The surface this binder covers combines a proline-rich loop with neighboring helices and strands dotted with charged side chains. It belongs to a GCN5-related N-acetyltransferase from Actinomycetes, and the binder is a three-helix miniprotein of 72 residues. All structures and binding changes here are computed predictions, not laboratory observations.

Target sequence: MHIGLRRLDEPLLAALCDTAAAGADPLEVMPPVPGPPGWTVRRRAAFVAFHRERSVAAPRPVERTWAVVVDGEVAGAARLEPVDGGEEAGIWLARPWRGRGVGATVLRMLVERADGPVVAETTADNGAAVAVLRGLGAGVTVEGDAVHARWGRAAGRPRSDAGRAVLAAGDRTGGRCSPPGPG

Starting binder: MRSRSRRERILRIKLEELKRMLKALVEAGELTEEEAEEMFEQAEKNPRVRKRIFREVLRRYERLEERLRRRR

At the start, the binder's helix 2 lies against the target loop around Pro32 and Pro34, while helix 3 reaches target Arg54, Glu88 and Glu121. Each variant makes one or more swaps in the parent, the best design so far, and is compared with it.

## Variant 1: L58F

Claim: the L58F variant is a better binder than the parent. Agree or disagree?

Result: Disagree; predicted binding is about equal. Position 58 is on helix 3, but neither leucine nor the larger phenylalanine keeps a lasting contact with the target. The parent stays.

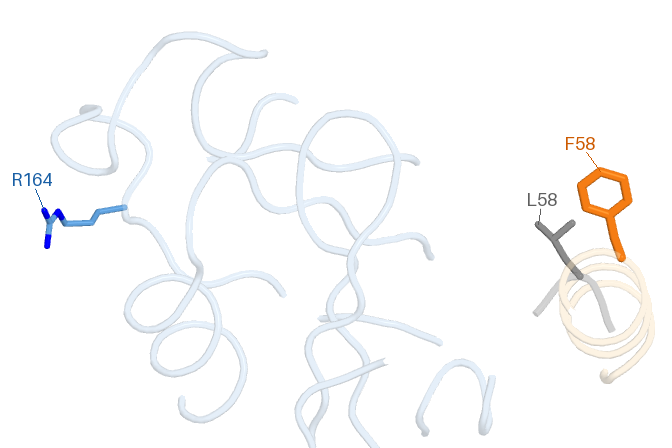
L58F near target Arg164, with the old side chain gray, the new one orange and target residues blue. Dashes in these pictures mark polar contacts in a single prediction; only those that persist from model to model count as bonds in the text.

## Variant 2: E38V

Gain, loss or no change from E38V?

Result: A predicted gain. On helix 2, both glutamate and valine rest against target Pro32 and Pro34, though the binder shifts. Proline rings offer a largely nonpolar surface, which probably suits a compact hydrocarbon better than a charged group. This variant becomes the parent.

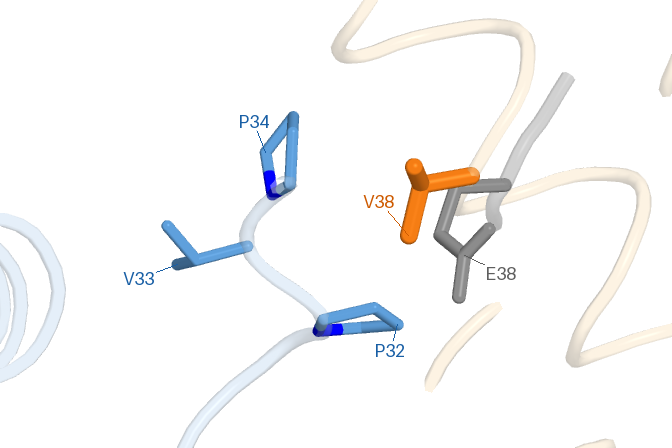
E38V beside target Pro32, Val33 and Pro34.

## Variant 3: N46L/R55H/E56L

If N46L/R55H/E56L were adopted, would it be worth keeping?

Result: No, predicted binding declines sharply. In the parent, loop residue Asn46 only grazes target Leu27, but on helix 3, Arg55 and Glu56 form salt bridges with target Glu88 and Arg54, respectively. The variant cannot be placed reliably on the target. Giving up both charge pairs is a plausible cause, though no swap is isolated.

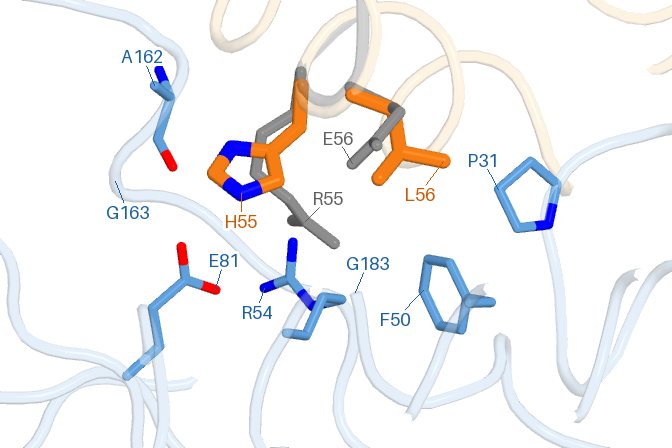
R55H and E56L laid onto the parent's pose, near target Pro31, Phe50, Arg54 and Glu81.

## Variant 4: R55V

Claim: R55V binds better than the parent. Agree or disagree?

Result: Disagree; it is predicted to bind far worse. Besides pairing with target Glu88, binder Arg55 touches target Ala162 and hydrogen-bonds to the backbone of Arg164. Valine holds no steady contact, the binder moves, and its Arg7 loses a salt bridge to target Asp145. Arginine's reach and charge seem to matter, even with the positive target Arg79 nearby.

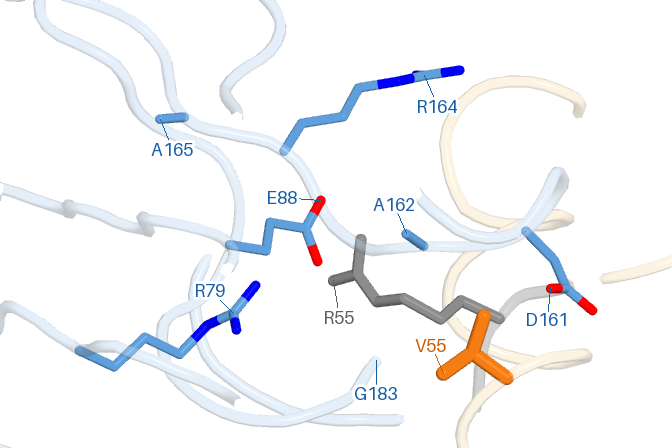
R55V among target Arg79, Glu88, Ala162 and Arg164.

## Variant 5: E17K

Gain, loss or no change from E17K?

Result: Essentially no predicted change. This helix 1 position makes no stable contact with either charge. The bridge from binder Arg7 to target Asp145 disappears here too, which suggests that its loss was not the main trouble with R55V. The parent stays.

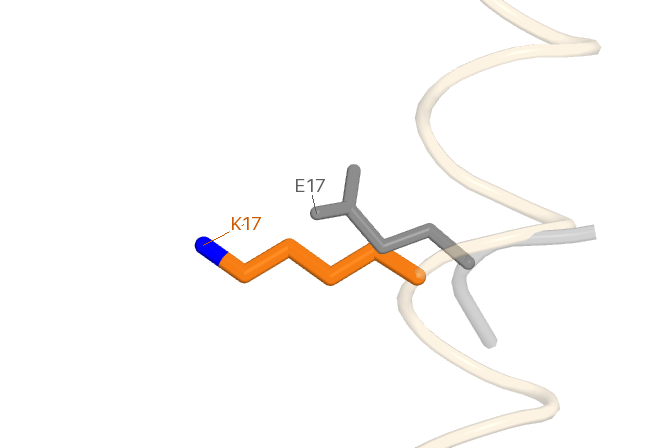
E17K, with no target residue close enough to be drawn.

## Variant 6: E17K/K51H/R52M

Would E17K/K51H/R52M be worth keeping for binding?

Result: Yes, predicted binding improves. On helix 3, Lys51 pairs with target Glu121 but sits near the like-charged Arg164; histidine instead hydrogen-bonds to both Glu88 and Glu121. Binder Arg52 hydrogen-bonds to the target loop's backbone, whereas methionine lies against its Met30, Pro31 and Pro32, a reasonable match for a flexible nonpolar chain. The binder shifts, and its Arg48 gains a salt bridge to target Asp125.

Since E17K alone is neutral, the helix 3 swaps probably supply the benefit, in unknown shares. All three carry forward.

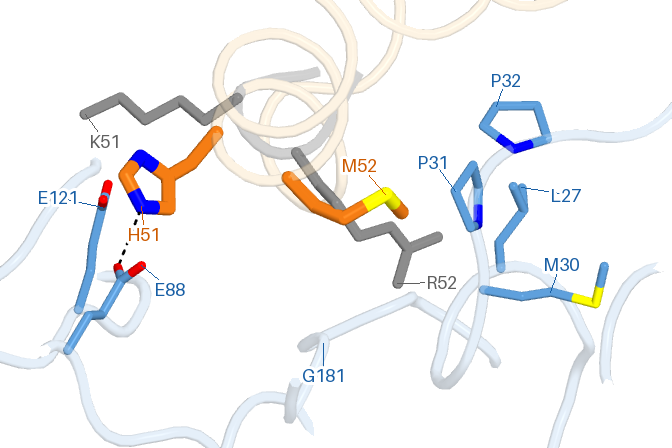
R52M and K51H with target Met30, Pro31, Pro32, Glu88 and Glu121.

## Variant 7: E34F/Q42M/R48E

Claim: E34F/Q42M/R48E improves on the new parent. Agree or disagree?

Result: Disagree; modelled binding is much worse. In the parent, Glu34 on helix 2 touches target Pro34 and pairs with Arg42, binder Gln42 meets target Pro32, and Arg48 on helix 3 contacts target Thr123 and Asp125. No dependable bound arrangement emerges for the variant. Removing two salt bridges and putting an acid near Asp125 could each contribute.

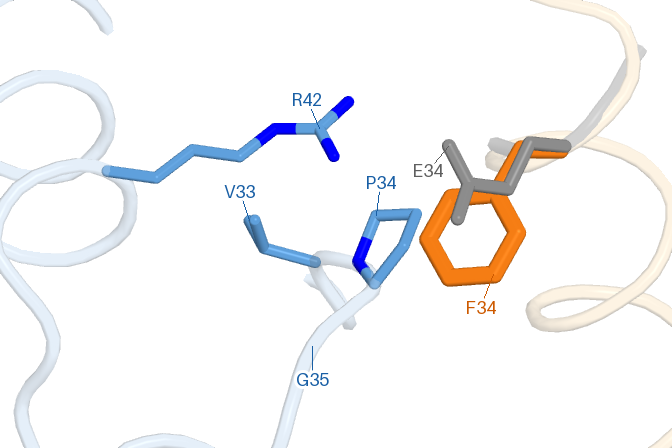
E34F laid onto the parent's pose, beside target Val33, Pro34, Gly35 and Arg42.

## Variant 8: R48I

Gain, loss or no change from R48I?

Result: A large predicted loss. Binder Arg48 leans on target Thr123 and pairs with Asp125, and with isoleucine the binder's placement becomes uncertain. This swap isolates the position: a short, branched, uncharged side chain apparently cannot do arginine's job.

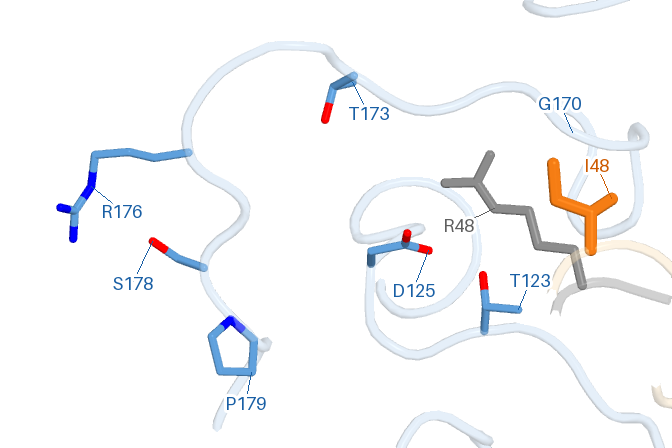
R48I near target Thr123, Asp125 and Arg176.

## Variant 9: R48P/I53V/E56R

If R48P/I53V/E56R were adopted, would it deserve to stay?

Result: No, computed binding falls steeply. Binder Pro48 loses arginine's contacts, and proline can also disturb a helix. Val53 still touches target Pro32, as isoleucine does. At binder position 56, attraction to target Arg54 gives way to a positive charge near both Arg54 and Arg79. The binder shifts and its Glu35 loses target Arg42, so several causes are possible.

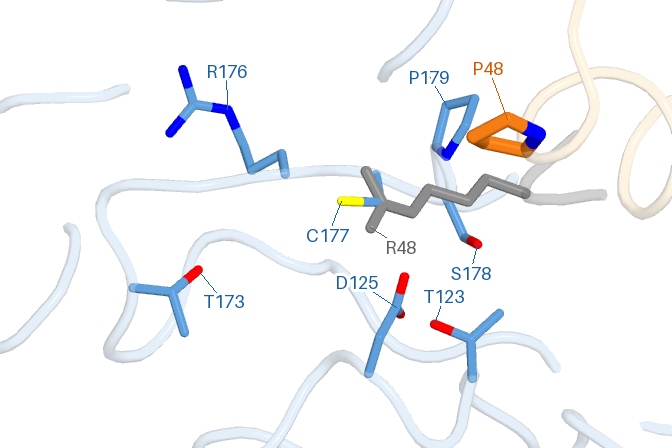
R48P near target Thr123, Asp125 and Cys177.

## Variant 10: R48Y

Claim: R48Y makes a better binder than the parent. Agree or disagree?

Result: Disagree; binding is expected to be far weaker. The variant finds no convincing position on the target. Tyrosine is large and can hydrogen-bond, but has no positive charge to offer target Asp125, suggesting that bulk alone is not enough.

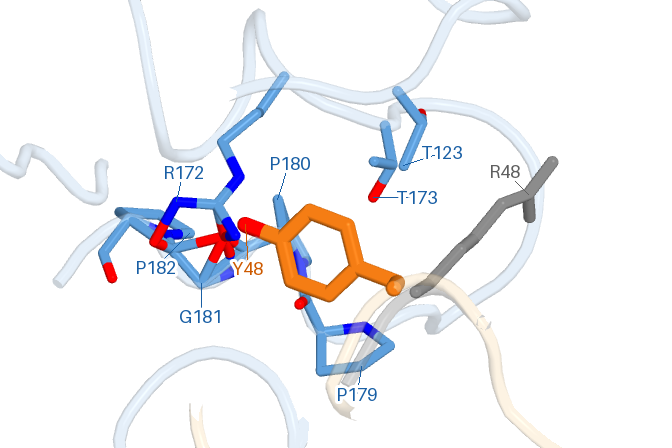
R48Y laid onto the parent's pose, near target Thr123, Arg172 and Pro179.

## Variant 11: I53M

Gain, loss or no change from I53M?

Result: A heavy predicted loss. Ile53 on helix 3 sits against target Pro32, and with methionine there is no trustworthy complex to inspect. Both side chains are nonpolar, so isoleucine's branched shape may matter, but the contacts do not explain so large a drop.

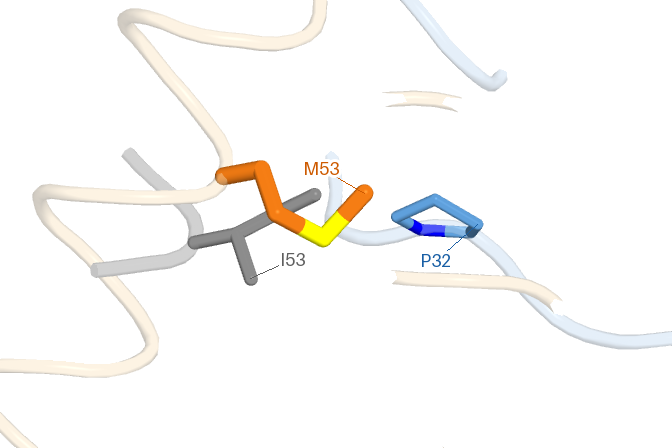
I53M next to target Pro32.

## Variant 12: V38M/M39E/R48Q

Would V38M/M39E/R48Q be worth adopting?

Result: No, predicted binding declines greatly. The parent's Val38 and Met39, on helix 2, both cover target Pro32, while its Arg48 pairs with target Asp125. The variant's placement is unresolved. Extra bulk and charge against the proline loop may hurt, as may a neutral residue at 48, but their effects cannot be separated.

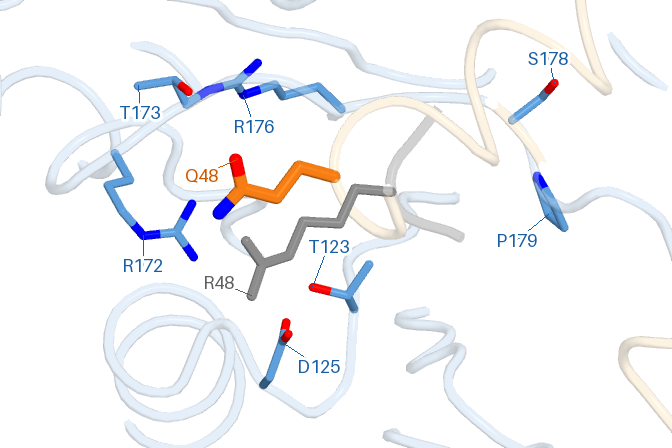
R48Q near target Thr123, Asp125 and Arg172.

## Variant 13: E34D/R48K/R59P

Claim: E34D/R48K/R59P outperforms the parent. Agree or disagree?

Result: Disagree; it is modelled to bind far worse. Binder Asp34 keeps glutamate's contacts, but Lys48 leaves target Thr123 and Asp125 and merely brushes Cys177. Pro59 hardly reaches target Arg54 and Val62, where arginine rests, and may distort helix 3. As the binder shifts, its His51 also loses target Glu121. Positive charge alone may not suffice at 48, though the proline clouds that inference.

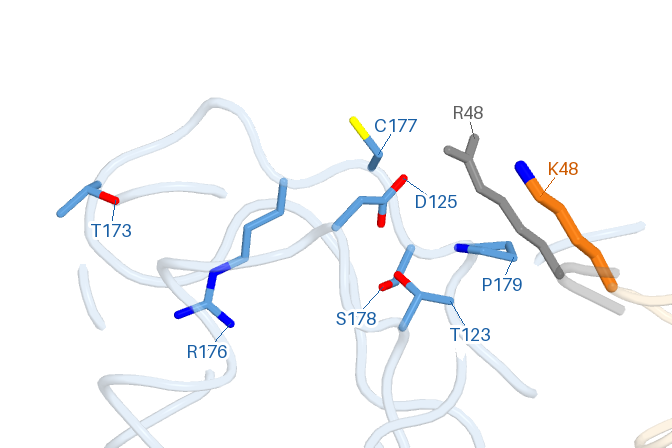
R48K near target Thr123, Asp125 and Cys177.

## Variant 14: R7A/R48Y/R59F

Gain, loss or no change from R7A/R48Y/R59F?

Result: A large computed loss. In a shifted pose, binder Tyr48 nestles among target Val29, Arg79, Gly90, Ile91 and Trp92, with hydrogen bonds to Arg79 and Trp92. However, Ala7 on helix 1 and Phe59 hold no lasting contacts, and binder Glu34 and Glu35 both lose their bridges to target Arg42. One well-surrounded side chain apparently cannot repay the losses elsewhere.

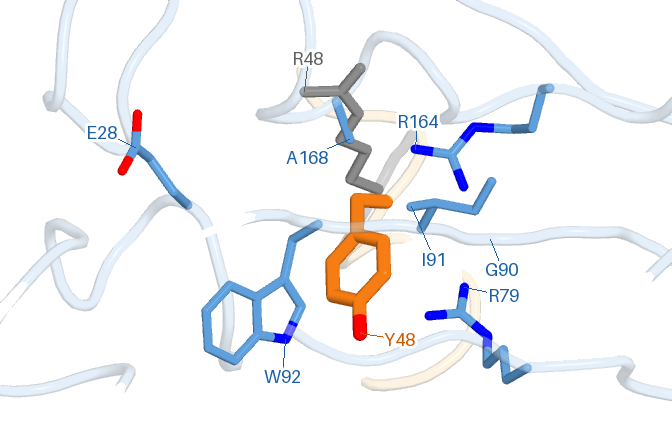
R48Y with the parent laid onto the new pose, near target Arg79, Gly90, Ile91 and Trp92.

## Variant 15: V49A

If V49A were adopted, would it be worth keeping?

Result: Yes, predicted binding improves. Val49 on helix 3 rests against target Leu27 and Pro179, while alanine only skims Leu27. The binder resettles: its Met52 adds target Val29, and its Arg55 trades target Glu88 for Glu63, although it also nears the positive Arg54. Binder Glu34 loses its bridge to target Arg42. The smaller side chain may let its neighbors fit better overall, and the swap is kept.

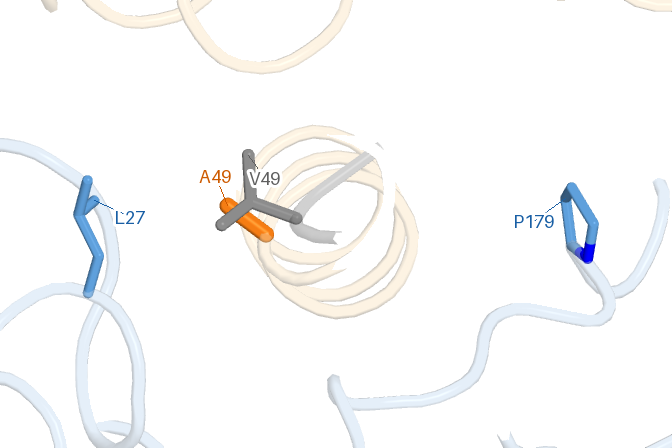
V49A beside target Leu27 and Pro179.

## The resulting design

The best design carries E17K/E38V/V49A/K51H/R52M. It is predicted to bind far better than the start, with a confidently modelled interface.

Final binder: MRSRSRRERILRIKLEKLKRMLKALVEAGELTEEEAEVMFEQAEKNPRARHMIFREVLRRYERLEERLRRRR

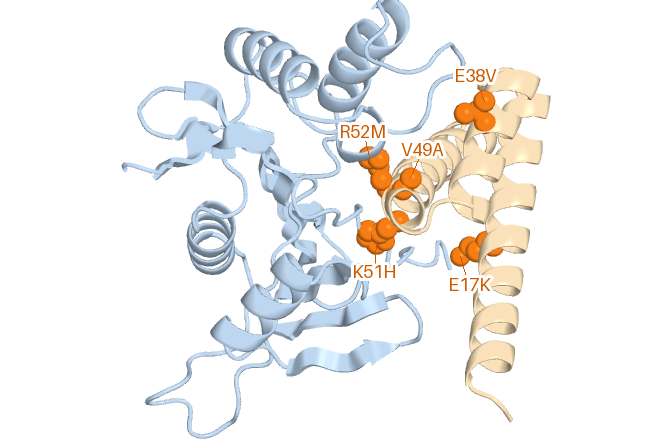
The final complex, with the target pale blue, the binder pale orange and side chains that differ from the start as orange spheres.

## What this target wants

The predictions favor nonpolar cover for the target loop from Val29 to Pro34. Binder Val38, Met39, Met52 and Ile53 provide it, with single swaps supporting valine over glutamate at 38 and isoleucine over methionine at 53. Nearby, a small alanine is favored over valine at 49.

Around that patch, they favor polar partners. Binder Glu35 and Glu56 pair with target Arg42 and Arg54, respectively, while His51, tested only alongside Met52, hydrogen-bonds to target Glu88. Binder Arg55 ends up reaching target Glu63 and Glu81. Arginine is also favored at binder position 48, where every variant replacing it fares far worse. In the final model it lies against target Arg172 and no longer pairs with Asp125, so that bridge is probably not the whole explanation.

The predictions argue against replacing Arg48 or shortening Arg55 and, more tentatively, against prolines in helix 3, added charge against target Pro32, or a positive residue at binder position 56. Swaps without target contacts, as at 17 and 58, are expected to do little on their own.